# Weighing nanobody mutations against a Methylobacterium DUF6894 protein

The target was a DUF6894 domain-containing protein from Methylobacterium.

Target sequence: MPRRLYRFHCLGGGDAVFDLRGRWLSSIREVRQHADRVALGLMTGVGSQDWTVWAVDVRDAAGRPVLFRAFTAVRVDGERA

Starting nanobody, numbered sequentially along its chain: QVQLVETGGGLVQPGGSLRLSCAASGFSFNSKHMGWARQVPGKGLEWVSRITSGGSTEYQDSVKGRFTISRDNAKSTVYLQMNSLKPEDTAVYYCAKLDKEIPYFASLWGQGTQVTVSS

This is the structural model for those sequences.
């Protein structure tokens, strides 16, 4: 199956973190799994902070919305949340 | 105030050269990975180059051997030397502060500088 480019931007409280590289993925399941990894990576890579308003805003190559994943919904111990 | 300001863009003929500069202020520059991205007309935003806080560099395949990223920590400045420019390099170039834990994720970028490569 052909892979498509997705970008995994993070938005919260008027702040944004943009994904400049993106990731080539072939299914919505892979997109959801990677969105969770991105959220976990940001939460674990930054010191103590209130993440309750943050979400991953996944866009395709044309900039169309694909998935919106709240940080609060991401399982701390799992890559498949 | 935390800020990135790009300069050095302009109009150049194919095969020409430009040097972009990015002056940073308001954050601990020496500890941050930095990069360049570009917005190509009719296409999306794409990364161009990255330099780590330790000085290691990476380049998008289309610019390898033509572009050189560097940093001067004493001046809090990132540079992009662009040689052998092609029309497809025409874009607005943005300097970006990159996340240390999630590379290529930019939490700050400048207003951009236009580079136009045309005969």
């Amino acid at each position: 199956m052909p892979r498509r480019l997705y970008r995994f931007h993070c938005l919260g409280g008027g702040d944004a973190v943009f994904d400049l590289r993106g990731r080539w993925l072939s299914s919505i399941r892979e997109v959801r799994q990677h969105a969770d990894r991105v959220a976990l990576g940001l939460m674990t890579g930054v010191g103590s902070q209130d993440w309750t308003v943050w979400a991953v805003d996944v866009r395709d190559a044309a900039g169309r919305p694909v998935l919106f994943r709240a940080f609060t919904a991401v399982r701390v111990d799992g890559e498949r949340a | 105030q935390v800020q990135l300001v790009e300069t050095g863009g302009g109009l150049v003929q194919p095969g020409g050269s430009l040097r972009l500069s990015c002056a940073a202020s308001g954050f601990s520059f020496n500890s941050k990975h930095m990069g360049w991205a570009r917005q190509v007309p009719g296409k999306g935003l794409e990364w161009v180059s990255r330099i780590t806080s330790g000085g290691s560099t990476e380049y998008q395949d289309s610019v390898k051997g033509r572009f050189t990223i560097s940093r001067d920590n004493a001046k809090s400045t990132v540079y992009l030397q662009m040689n052998s420019l092609k029309p497809e390099d025409t874009a607005v170039y943005y300097c970006a502060k990159l996340d240390k834990e999630i590379p290529y994720f930019a939490s700050l970028w400048g207003q951009g500088t236009q580079v136009t490569v045309s005969s």

All structures and mutation effects were inferred from computed predictions rather than measured.

## 1. A106V

The first mutant carried A106V, and its predicted affinity for the target worsened. Ala106, in the binder's CDR3 loop, had formed a backbone-to-backbone hydrogen bond with target Phe18 and rested against target Leu20. With valine, the binder could not be placed confidently, perhaps because a branched side chain crowded this close backbone pairing. The starting design remained the parent.

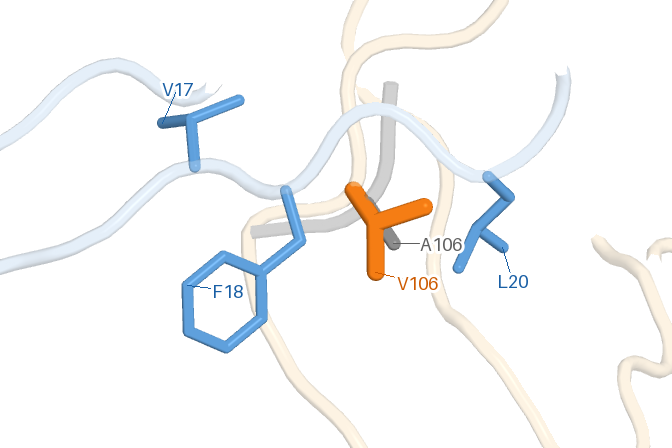
A106V laid onto the parent's pose, with the old side chain in gray, the new one in orange, and target Val17, Phe18 and Leu20 in blue. Each close-up shows one of several predicted models, with close polar atoms joined by dashes; some don't hold up in repeat predictions, and the text doesn't count them.

## 2. Y104D

Carrying Y104D, the binder was predicted to bind worse than the parent. Tyr104 in CDR3 had paired its backbone with that of target Leu20 and lain against target Arg21. Aspartate could in principle attract arginine, but no reliable binding mode emerged, suggesting that charge could not replace tyrosine's broad side chain.

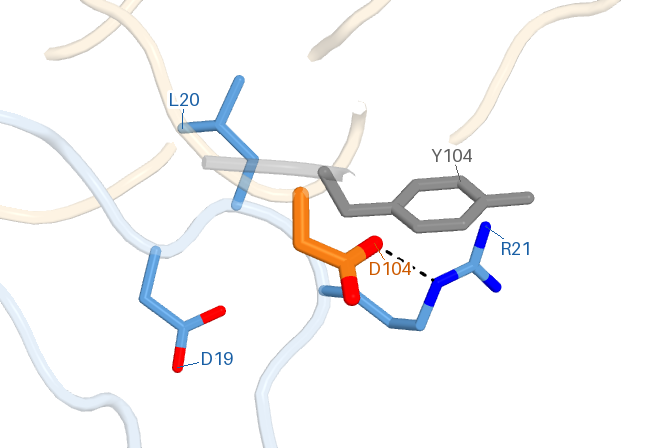
Y104D beside target Asp19, Leu20 and Arg21.

## 3. A106M

Per the model, A106M probably lowered affinity. Alanine's contacts with target Phe18 and Leu20 gave way to an uncertain complex. Methionine is flexible and unbranched, so size seemed a likelier problem at this position than branching alone.

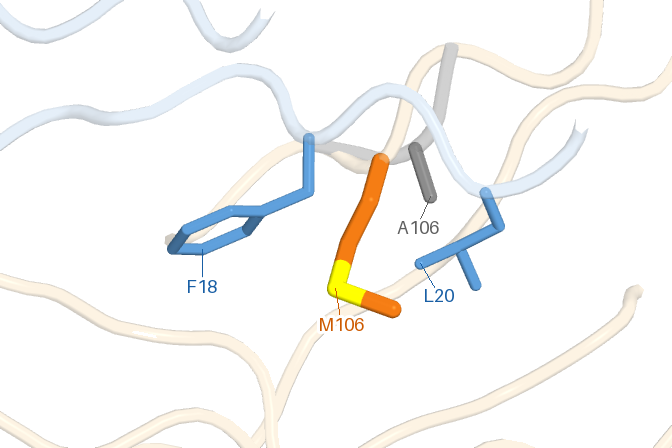
A106M with target Phe18 and Leu20.

## 4. A106L

With A106L, predicted affinity fell. Leucine might have offered target Leu20 more hydrophobic surface, yet the binder found no dependable pose. Three larger side chains had now fared worse than alanine, implying little spare room beside the backbone bond to the target's Phe18 strand.

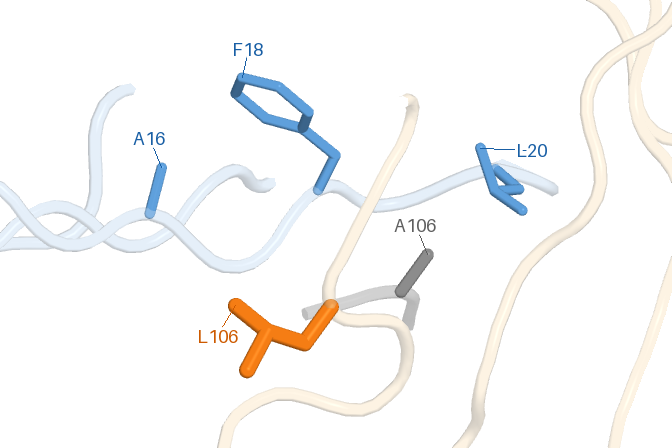
A106L overlaid on the parent's pose, near target Ala16, Phe18 and Leu20.

## 5. E101V

The E101V mutant was expected to bind less well than the parent. Glu101 in CDR3 had leaned on Gly45 in a target helix, whereas the mutant's placement was unclear. Valine is nonpolar and branches close to the backbone, and either property may have suited this spot poorly.

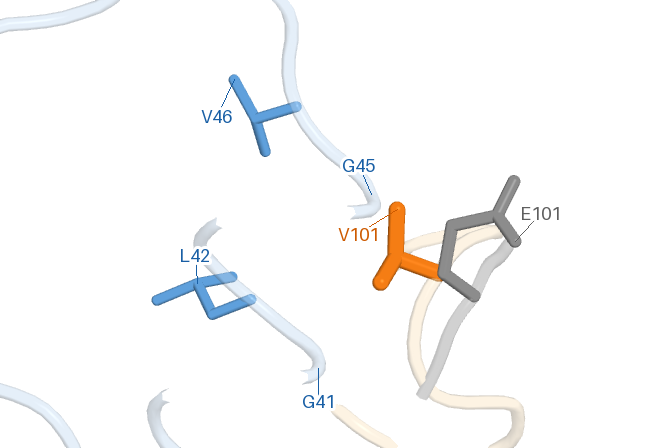
E101V superimposed on the parent's pose, with target Gly41, Leu42, Gly45 and Val46.

## 6. Y104F

According to the model, Y104F probably weakened binding. Phenylalanine kept the aromatic ring and removed only the hydroxyl, yet the complex became uncertain. The parent's contacts, a backbone bond to target Leu20 and packing against target Arg21, did not explain why that hydroxyl mattered.

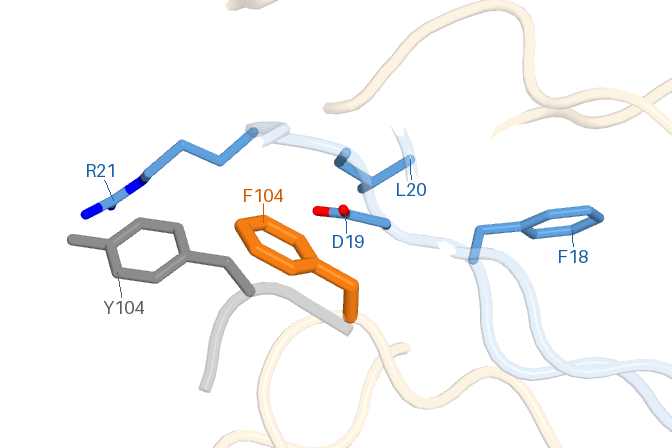
Y104F alongside target Phe18, Asp19, Leu20 and Arg21.

## 7. S107L

Next came S107L, and computed affinity declined. Ser107 in CDR3 had only grazed Ala16 and Val17 on the target's strand. Leucine produced no convincing arrangement against these nonpolar neighbors, so a light contact did not necessarily signal a pocket waiting to be filled.

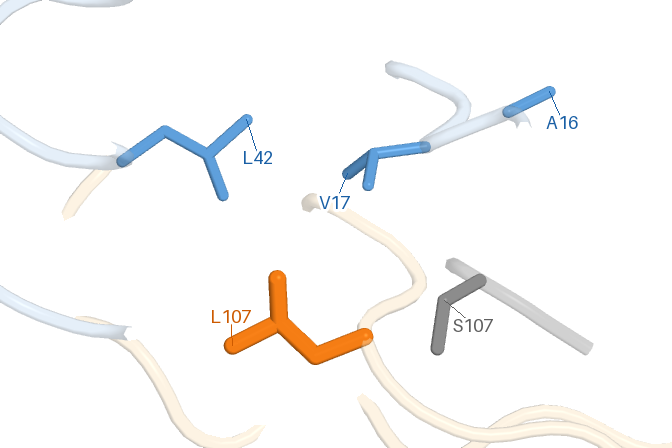
S107L near target Ala16, Val17 and Leu42.

## 8. L98H

Bearing L98H, the binder was predicted to bind more weakly than the parent. Leu98, near the start of CDR3, had just brushed target Leu20, and histidine left the pose in doubt. So faint a contact explained little, although a polar ring might have disturbed the loop's own packing.

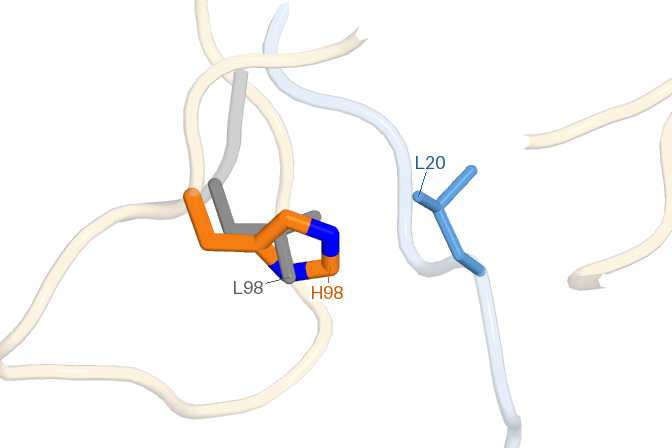
L98H with target Leu20.

## 9. L98I

The model indicated that L98I probably reduced affinity. Isoleucine preserved the size and hydrophobicity of the residue near target Leu20, but gave no trustworthy pose. Together with the histidine result, this suggested that leucine's particular shape mattered, possibly as a support for CDR3.

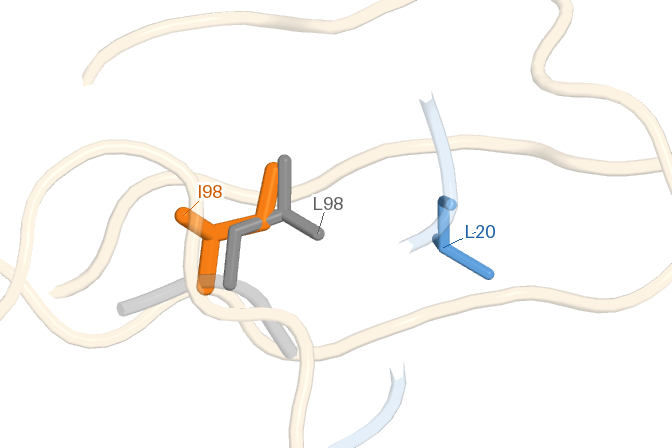
L98I laid onto the parent's pose beside target Leu20.

## 10. S107V

After S107V, modelled affinity worsened. Serine's slight contact with target Ala16 and Val17 was replaced by an unresolved binding mode. Since both valine and leucine fared poorly, the position appeared to favor a small or polar residue.

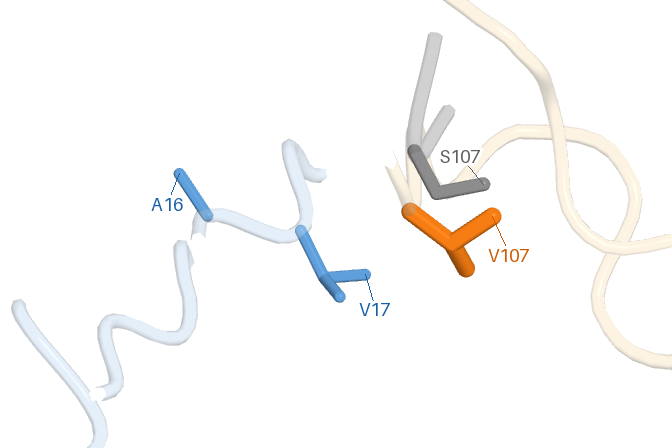
S107V next to target Ala16 and Val17.

## 11. F105A

Carrying F105A, the binder fell below the parent in predicted affinity. Phe105 in CDR3 had nestled among target Phe8, Val17, Asp19 and Val38, bridging the strands and a helix. With alanine, the binder had no well-defined position, plausibly because a methyl group could not cover this largely hydrophobic patch. The starting design was still the parent.

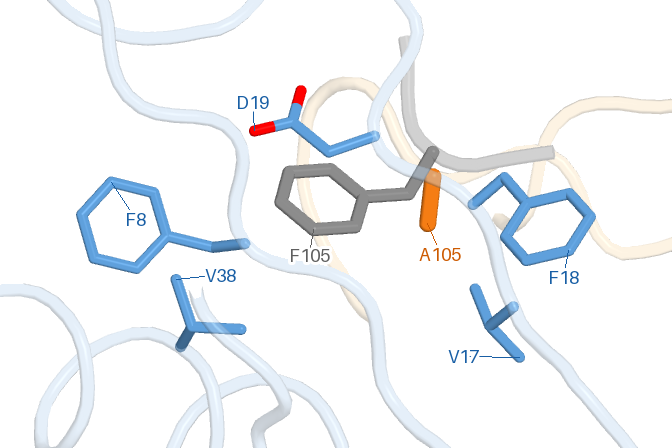
F105A overlaid on the parent's pose, with target Phe8, Val17, Phe18, Asp19 and Val38.

## 12. E101N

Per the model, E101N probably boosted affinity. Where glutamate had rested on target Gly45, asparagine lay against target Gly41 and hydrogen-bonded to its backbone. Glycine leaves a helix backbone relatively exposed, which may have suited a short, neutral amide able to form bonds that valine's side chain could not. This mutant became the parent.

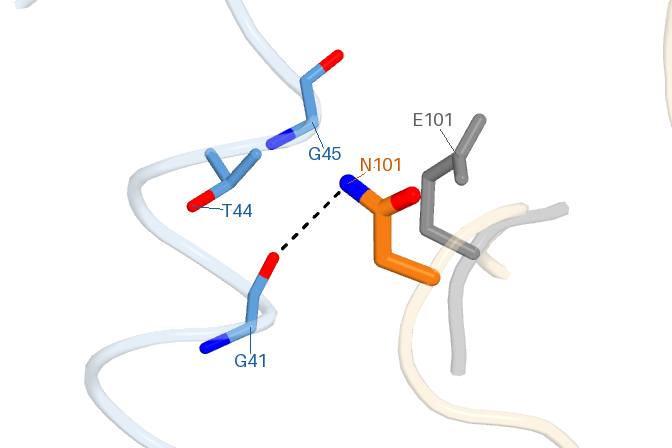
E101N beside target Gly41, Thr44 and Gly45.

## 13. I102L

With I102L added, predicted affinity improved greatly. In the parent, Ile102 of CDR3 had contacted Val38, Gly41 and Leu42 on the target helix, and leucine touched the same residues. The contact partners therefore did not explain the gain, although moving the branch farther from the backbone may have allowed a snugger fit. E101N+I102L became the parent.

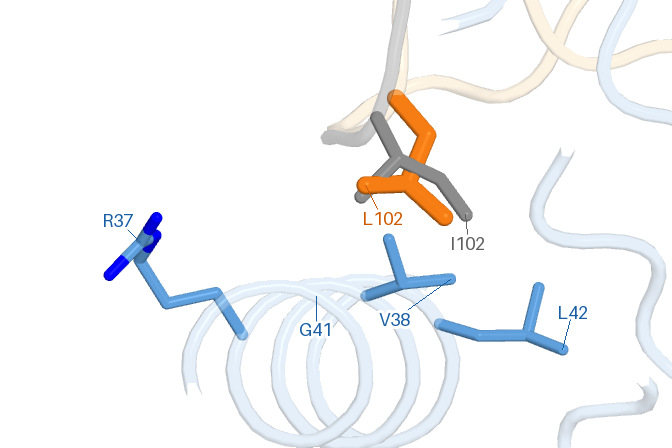
I102L with target Arg37, Val38, Gly41 and Leu42.

## 14. Y104E

Carrying Y104E, the binder was predicted to bind far worse than the parent. In this parent, Tyr104 had hydrogen-bonded to target Arg21 as well as lying against it, while keeping its backbone bond to target Leu20. Glutamate yielded no credible pose. Neither acidic residue nor phenylalanine had matched tyrosine, suggesting that the site favored ring and hydroxyl together. The mutation was dropped.

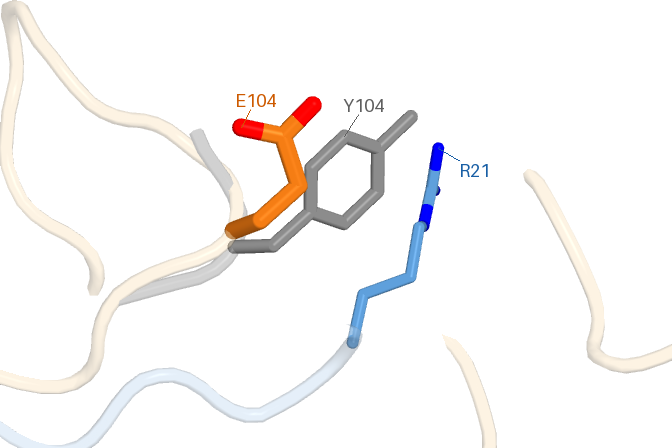
Y104E near target Arg21.

## 15. K32S

By the model's estimate, K32S probably left affinity about the same. Neither lysine nor serine at this CDR1 position made a persistent contact with the target, which likely explained why removing a long, charged side chain mattered so little. The parent kept Lys32.

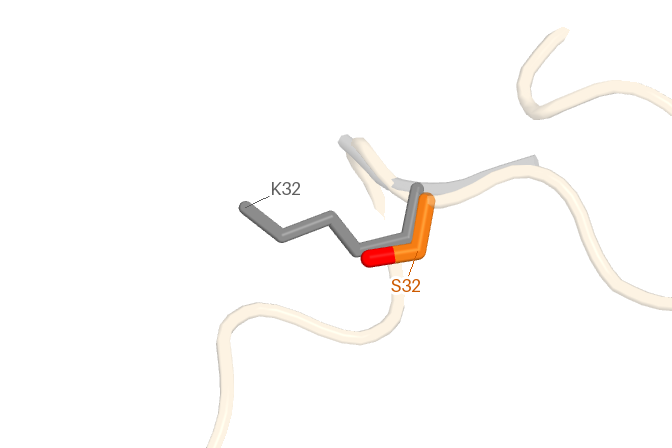
K32S, with no target residue close enough to be drawn.

## 16. D99V

With D99V, computed affinity improved. Asp99 in CDR3 had only skimmed target Gly41 and Leu42, whereas valine settled against Leu42. A nonpolar side chain probably suited this hydrophobic part of the helix better than a carboxylate, which is costly to shield from water. The gain came even though binder Asn101 lost its hydrogen bond to the backbone of target Gly41. The mutation was kept.

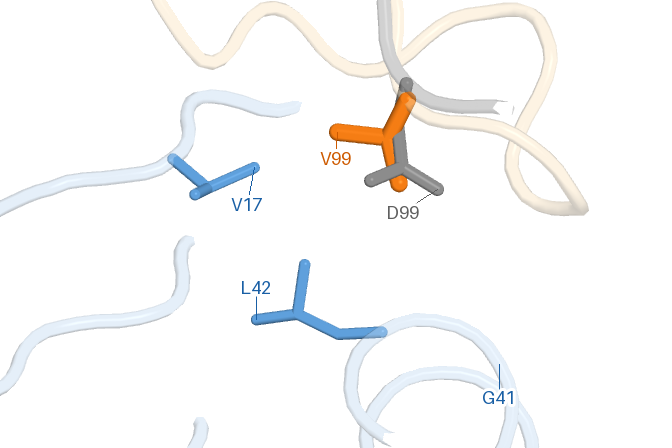
D99V alongside target Val17, Gly41 and Leu42.

## What the predictions favored

The best design in the series was D99V+E101N+I102L, with far better predicted binding than the start and a confidently modelled interface.

Final sequence: QVQLVETGGGLVQPGGSLRLSCAASGFSFNSKHMGWARQVPGKGLEWVSRITSGGSTEYQDSVKGRFTISRDNAKSTVYLQMNSLKPEDTAVYYCAKLVKNLPYFASLWGQGTQVTVSS

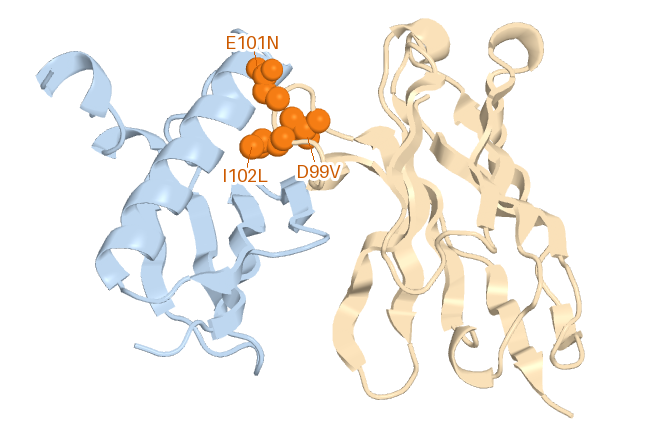
The whole final complex, with the target in pale blue, the binder in pale orange, and the side chains of D99V+E101N+I102L as orange spheres.

The predictions favored a binder anchored around the target's Phe18 strand and the loop after it. Binder Ala106 paired its backbone with target Phe18, while binder Trp47 and Tyr104 did so with target Leu20. From the framework, Ala37, Leu45 and Trp47 gathered around target Leu20, the Leu45 backbone bonded to target Arg7, and Trp109 lay against target Phe18. These framework positions were never varied, so their side-chain preferences remained untested.

Within CDR3, the preferred residues were leucine at 98, tyrosine at 104 against target Arg21, a large aromatic at 105 between strands and helix, and small side chains at 106 and 107. Facing the target helix, the predictions favored nonpolar valine at 99, leucine over isoleucine at 102, and a short polar amide at 101. In the final design, that asparagine rested on target Gly41 and Gly45 and hydrogen-bonded to target Thr44.

The changes to avoid, by the same predictions, were added bulk at binder positions 106 and 107, loss of the ring at 105, valine at 101, and acidic side chains at 99, 101 or 104. Even the conservative swaps L98I and Y104F were disfavored, suggesting that this target rewarded precise side-chain fit as well as the appropriate chemical class.